Student: The target is phosphoribosylglycinamide formyltransferase from Actinomycetes.

Target sequence: MTTWEDVVRLASELPEVEASTWYRTPALKVAGKGFARLRTEAEGGLVVLCGHDEKAALLDSGDAAFFTTPHYDGHGMVIVDLDRVDVDQLRELLEEAWRLRAPRRLLT

Starting minibinder: GVTVQRYTAEEINDIVNDLAVYLEQHGISLRETREIVEAFLAEHRGRTGANSEEMGRAIAEQFGFPKEMARMSGKLLFRIREDIEAAARQ

A model of the two together, with the target as the first chain:
């Protein structure tokens, strides 16, 4: 079972990541811009920025760790079930989300 | 109970930054983006279930956006507002 604390630990390997809040729930930001957001306890899951092609691939994979809801349809983000996700895959997803928001100077 | 009655400066900045990822690609400044966000939050305060088509139309009329740009802007703002309101009920 992956906790929010584990998510923060994984993402802390990336440059200039801060644990903060984004829309009133715990979130990860790079240079003040959010790239992953823990949903409320009642909603569940971690919202992670994701390119549309990658989102489709994850949802089509048959891996129950990845899902969406009508609320997120058409947006470049996928919801991750932290009780199901492979930790190495989560690390890769967090890095890709970070890359989508990171300032250009960090991308070299 | 307590309901969300206004947004903090940090929340407004987060909303502006998220919408700006999209709008700056279309030449819309951060200042203009903030004006759009503030207008949206003022006009749609308290509304629930508002659809993205209605918000897209309103943005198009107010700011003269192309139809697809207005639609996407409305969709992003509606999703964000709903996320904030869900968190406030927690």
């Amino acid at each position: 079972m992956t906790t929010w604390e584990d998510v923060v630990r994984l993402a802390s390997e990336l440059p200039e990541v801060e644990a903060s809040t984004w829309y009133r729930t715990p979130a990860l930001k790079v240079a003040g811009k959010g790239f992953a957001r823990l949903r409320t306890e009642a909603e569940g899951g971690l919202v992670v920025l994701c390119g549309h092609d990658e989102k489709a691939a994850l949802l089509d994979s048959g891996d129950a760790a990845f899902f969406t809801t009508p609320h997120y349809d058409g947006h470049g983000m996928v919801i991750v079930d932290l009780d199901r996700v492979d930790v190495d895959q989560l690390r890769e997803l967090l890095e890709e989300a970070w890359r989508l928001r990171a300032p250009r100077r960090l991308l070299t | 109970g307590v309901t969300v009655q206004r947004y903090t400066a940090e929340e407004i900045n987060d909303i502006v930054n998220d919408l700006a990822v999209y709008l700056e690609q279309h030449g819309i400044s951060l200042r203009e983006t903030r004006e759009i966000v503030e207008a949206f939050l003022a006009e749609h305060r308290g509304r629930t279930g508002a659809n993205s088509e209605e918000m897209g139309r309103a943005i198009a009329e107010q700011f003269g956006f192309p139809k697809e740009m207005a639609r996407m802007s409305g969709k992003l703002l509606f999703r964000i507002r709903e996320d904030i309101e869900a968190a406030a009920r927690q």

All structures and outcomes here are computed predictions, with no experimental confirmation.

The first variant puts leucine in place of the binder's Asp18, which hydrogen-bonds from helix 1 to target Trp22 and Tyr23 and pairs with Arg101. Which is predicted to bind more tightly, this variant or the start?

Tutor: The start, by far, so it stays as the incumbent. The variant cannot be placed reliably on the target. Leucine is similar in size but offers neither charge nor hydrogen bonds, which this site probably needs.

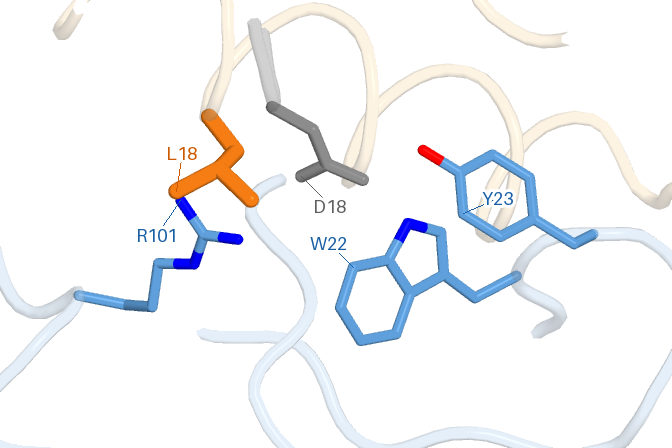
Leucine (orange) in place of Asp18 (gray), overlaid on the earlier pose, with target Trp22, Tyr23 and Arg101 (blue). Only one of the repeated predictions is pictured each time, with dashes for its possible hydrogen bonds; the text follows the consensus of the predictions, so the two can differ.

Student: Asp18's helix also carries Glu11, which lies against target Arg24 in a salt bridge. Would aspartate in place of Glu11 give me a better binder?

Tutor: Yes, a better predicted binder, and the new incumbent. Asp11 keeps the bridge without the packing. Binder Glu10 trades target Lys29 for Thr21, and binder Val21 reaches target Arg101. The shorter acid may let the helix settle more favorably.

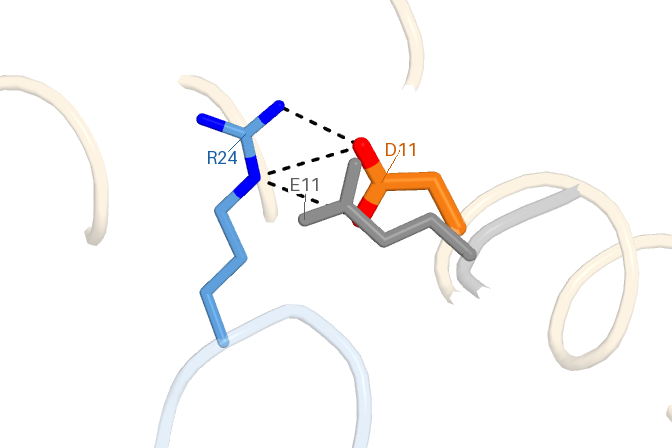
Aspartate in place of Glu11, with target Arg24.

Student: In binder helix 4, Asp83 touches target Arg37 and hydrogen-bonds to His71 and Tyr72. True or false: asparagine in place of Asp83 would favor binding.

Tutor: False; predicted binding falls sharply, and no dependable complex emerges. The shape hardly changes, so negative charge near target Arg37 probably matters.

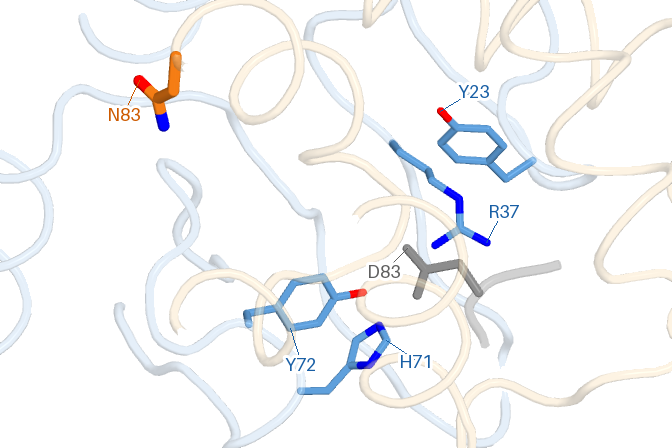
Asparagine in place of Asp83, overlaid on the earlier pose, with target Tyr23, Arg37, His71 and Tyr72.

Student: The binder's Arg6, in a loop, hydrogen-bonds through its backbone to target Arg24. Does glutamate in place of Arg6 damage the interface?

Tutor: No, it is expected to benefit binding, and Glu6 joins the incumbent. The backbone bond persists, so the gain may come from a more suitable charge in the vicinity of target Arg24.

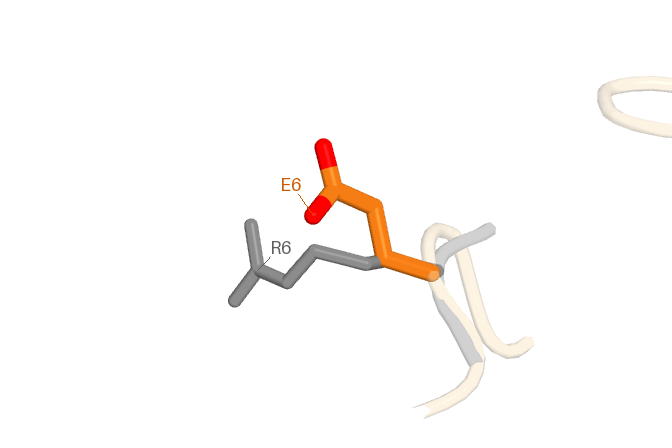
Glutamate in place of the binder's Arg6.

Student: Next is tyrosine in place of Thr8, a binder loop residue that only grazes target Arg24. Which binds more tightly, variant or incumbent?

Tutor: The incumbent, by a wide predicted margin. The variant's placement is uncertain. A bulky ring may not fit, though threonine's faint contact explains little.

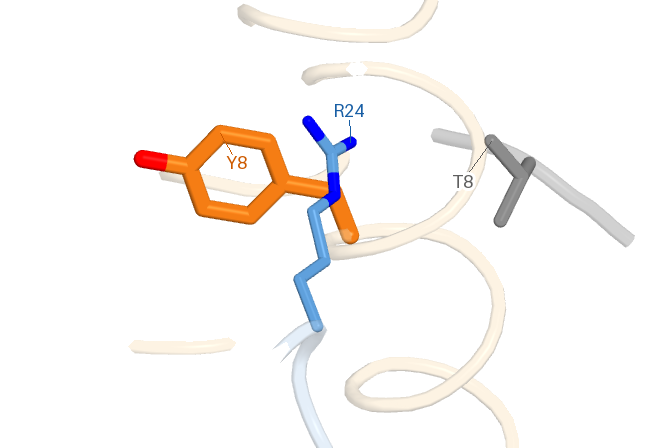
Tyrosine in place of Thr8, overlaid on the earlier pose, with target Arg24.

Student: Ile84, in binder helix 4, rests against target Tyr23 and Arg24. Would ordering lysine in place of Ile84 get me a better binder?

Tutor: No, a much worse one in the predictions, with no trustworthy bound arrangement. Lysine probably spoils a nonpolar contact while bringing positive charge toward target Arg24.

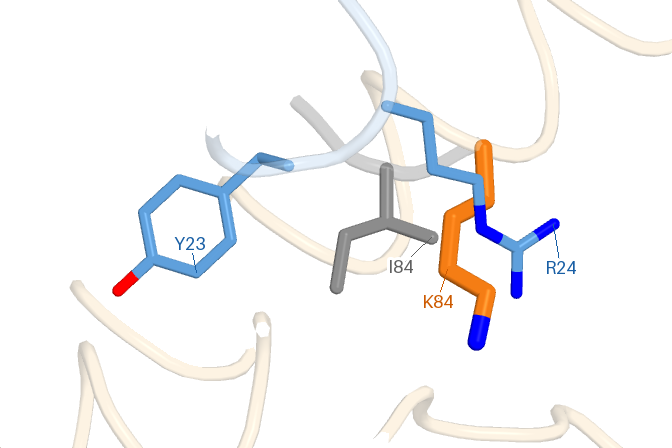
Lysine in place of Ile84, overlaid on the earlier pose, with target Tyr23 and Arg24.

Student: Asp14, in binder helix 1, nestles against target Trp22 and Tyr23, hydrogen-bonds with the latter and pairs with Lys29. True or false: threonine in place of Asp14 would favor binding.

Tutor: False; modelled binding is far weaker, and its geometry unclear. Threonine lacks the carboxylate that probably secures the target's Tyr23 backbone.

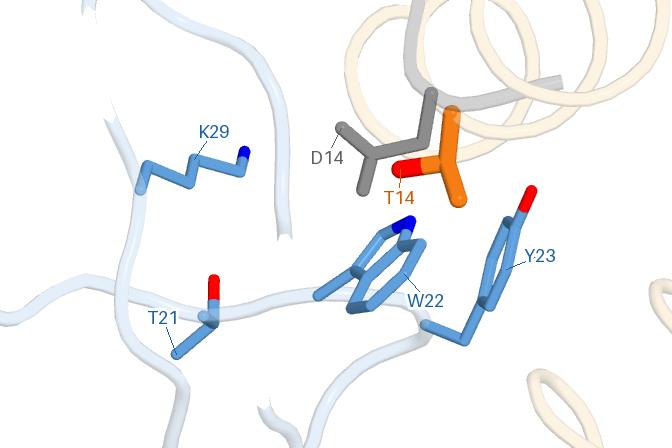
Threonine in place of Asp14, overlaid on the earlier pose, with target Thr21, Trp22, Tyr23 and Lys29.

Student: Arg79, in binder helix 4, lies against target His71, Tyr72, His75 and Met77. Can you tell me whether tyrosine in place of Arg79 damages the interface?

Tutor: Yes, predicted binding suffers badly, leaving no reliable contacts to read. A rigid ring may be unable to follow this surface as the long, flexible arginine does.

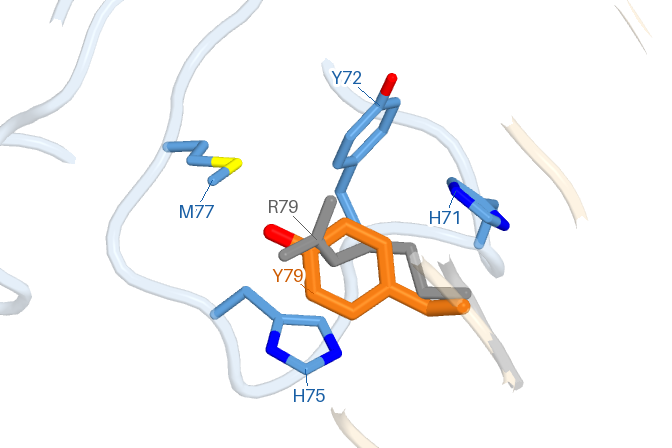
Tyrosine in place of Arg79, with target His71, Tyr72, His75 and Met77.

Student: The binder's neighboring Ile80 leans on target Tyr23. With tyrosine in place of Ile80, does the variant or the incumbent bind more tightly?

Tutor: The incumbent is predicted to. The new ring still meets target Tyr23, but binder Glu6 and Asp14 each lose a backbone hydrogen bond. The extra bulk may shift the binder.

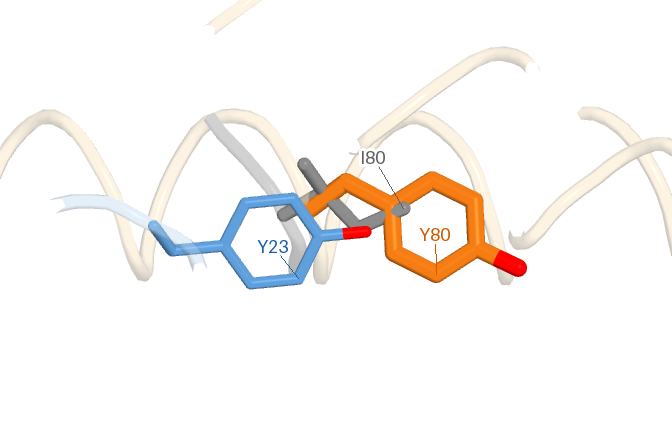
Tyrosine in place of Ile80, with target Tyr23.

Student: Would asparagine in place of Ile80, at that same contact, give me a better binder?

Tutor: No, a far worse predicted binder. Asn80 touches and hydrogen-bonds to target Tyr23, yet binder Asp18 loses hold of target Trp22. Both substitutions suggest that a moderately sized nonpolar side chain suits this position.

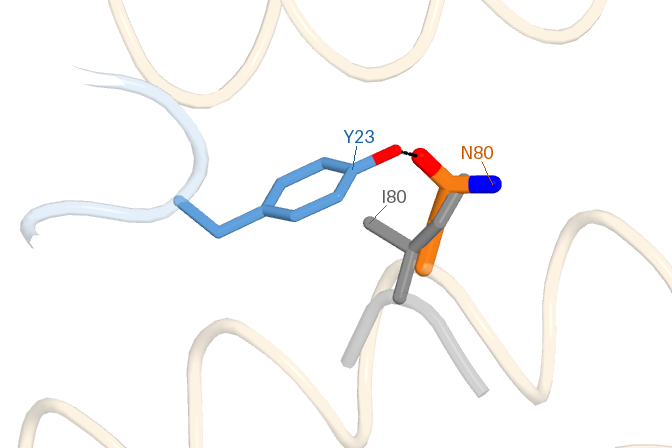
Asparagine in place of Ile80, with target Tyr23.

Student: Leu76, in binder helix 4, sits against target His75. True or false: valine in place of Leu76 would favor binding.

Tutor: False; it is predicted to weaken binding. Valine only brushes the histidine, probably because it is one carbon shorter.

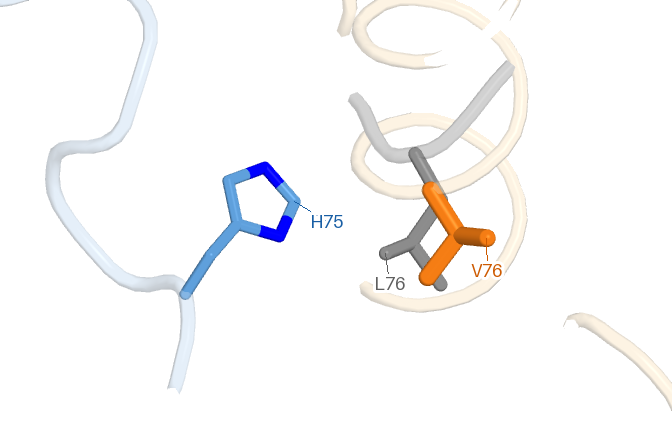
Valine in place of Leu76, with target His75.

Student: The binder's Glu6 has that backbone bond to target Arg24. Does lysine in place of Glu6 harm the interface?

Tutor: Yes, binding is expected to suffer. The backbone bond survives, while binder Asp18 loses target Trp22 and pairs with Arg101. Glutamate outranks both lysine and arginine here, which suggests a preference for negative charge.

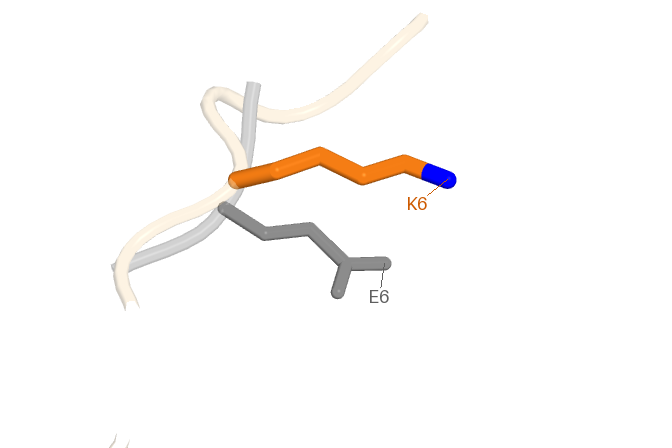
Lysine in place of the binder's Glu6.

Student: The binder's Asp83 now touches target Arg37, hydrogen-bonds to His71 and sits near the like-charged Glu43. Compare methionine in place of Asp83 with the incumbent: which binds more tightly?

Tutor: The predictions strongly favor the incumbent and give the variant no definite placement. As with asparagine, losing the acid seems to cost more than any relief from repulsion.

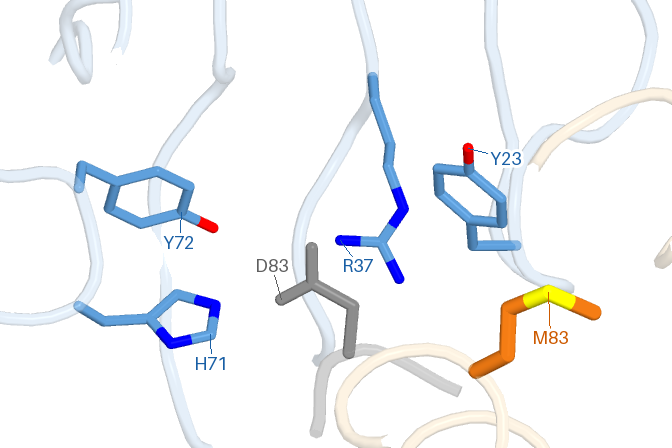
Methionine in place of Asp83, overlaid on the earlier pose, with target Tyr23, Arg37, His71 and Tyr72.

Student: Would serine in place of the binder's Asp14, which engages target Trp22, Tyr23 and Lys29, be a better design to order?

Tutor: No, its computed binding is much worse, with no convincing complex. Serine is unbranched, so the missing carboxylate probably explains threonine's result better than branching does.

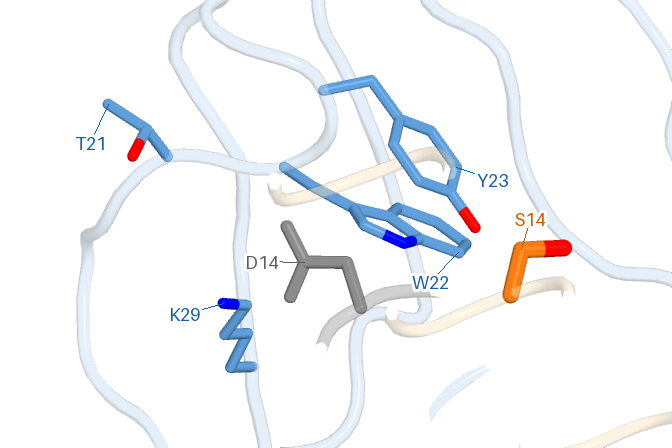
Serine in place of Asp14, overlaid on the earlier pose, with target Thr21, Trp22, Tyr23 and Lys29.

Student: Gly49, in the binder's second strand, makes no consistent contact with the target. True or false: phenylalanine in place of Gly49 would favor binding.

Tutor: True; the predicted gain is large, and this becomes the incumbent. Phe49 makes no lasting target contact either. Binder Asn17 now meets target Trp22 and Lys33. Binder Asp14 moves its backbone bond from target Tyr23 to Trp22 and loses Lys29, and binder Glu6 loses its backbone bond. Phenylalanine may steady the binder's own fold, but the contacts do not establish the cause.

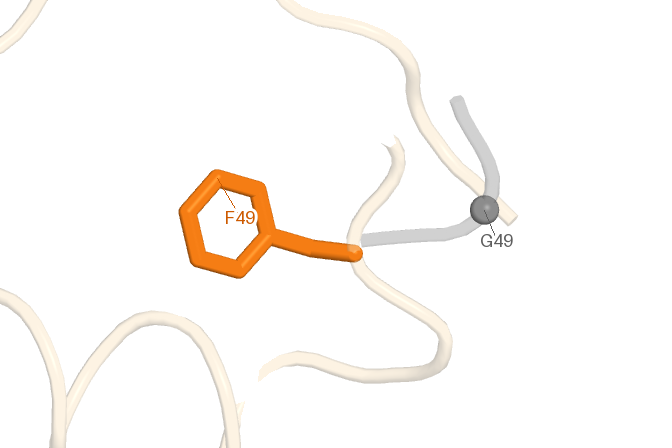
Phenylalanine in place of Gly49, with the old binder overlaid on the new pose.

Student: Glu82, in binder helix 4, touches and hydrogen-bonds to target His71. Does aspartate in place of Glu82 damage the interface?

Tutor: Yes, modelled binding suffers greatly. Asp82 still touches the histidine but loses the hydrogen bond, probably for lack of reach. Binder Arg79 and Ile80 gain contacts, while Met72 and Lys75 lose some.

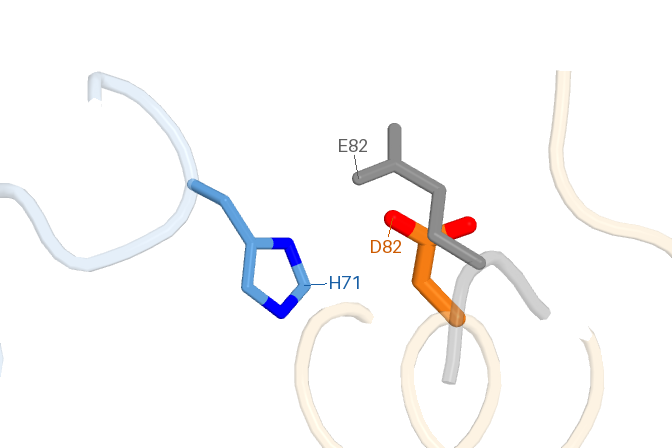
Aspartate in place of Glu82, with target His71.

Student: Further along that helix, Ala87 rests on target Arg24. Which binds more tightly, the incumbent or the variant with tryptophan in place of Ala87?

Tutor: The incumbent, by a large computed margin. Tryptophan reaches target Tyr23 as well as Arg24, but binder Asp83 loses its salt bridge to target Arg37 and its packing against His71. The big ring may pry the helix away.

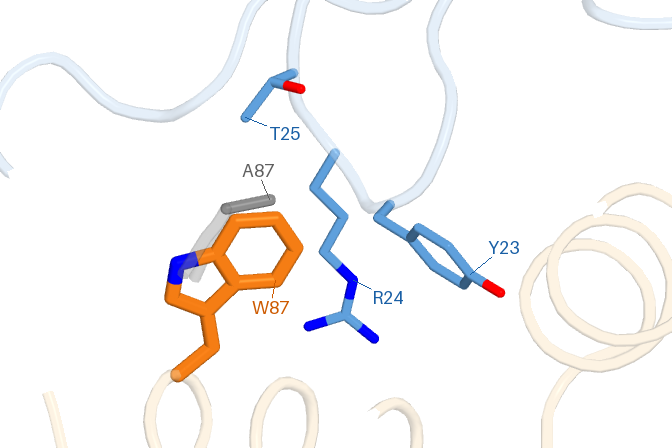
Tryptophan in place of Ala87, the old binder overlaid on the new pose, with target Tyr23, Arg24 and Thr25.

Student: Glu10, in binder helix 1, now only skims target Thr21 and Arg24. True or false: lysine in place of Glu10 would favor binding.

Tutor: False; predicted binding drops steeply, and the binder's position is unresolved. Repulsion from target Arg24 is a plausible cause, since charge acts without close contact.

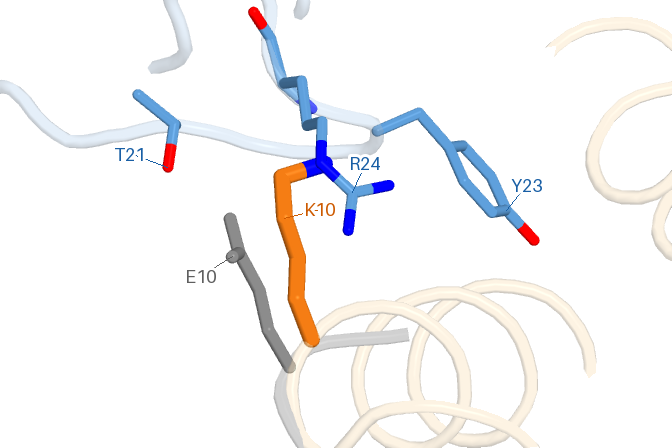
Lysine in place of Glu10, overlaid on the earlier pose, with target Thr21, Tyr23 and Arg24.

Student: Which design ranks best overall?

Tutor: The one with glutamate in place of Arg6, aspartate in place of Glu11 and phenylalanine in place of Gly49. It is predicted to bind far better than the start, with a confidently modelled interface.

Its sequence: GVTVQEYTAEDINDIVNDLAVYLEQHGISLRETREIVEAFLAEHRGRTFANSEEMGRAIAEQFGFPKEMARMSGKLLFRIREDIEAAARQ

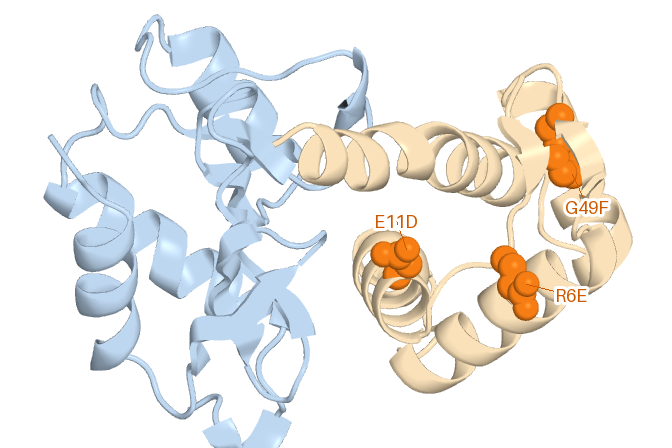
The final complex, with the target pale blue, the binder pale orange and the changed side chains as orange spheres.

Student: What does this target want from a binder?

Tutor: The predictions favor acids along binder helix 1: Asp11 for target Arg24, and Asp14 and Asp18 for target Trp22 and Tyr23. On binder helix 4, they favor Arg79, the long acid Glu82 and the charged Asp83 around target His71, with Asp83 also pairing with target Arg37. Nonpolar side chains complete that face: Leu76 against target His75, Ile80 and Ile84 near target Tyr23, and a small Ala87 beside target Arg24. Binder Phe49 is favored too, apparently indirectly.

They disfavor lysine at binder positions 6, 10 and 84, neutral replacements at 14, 18 and 83, shorter side chains at 76 and 82, asparagine at 80, and bulky rings at 8, 79, 80 and 87.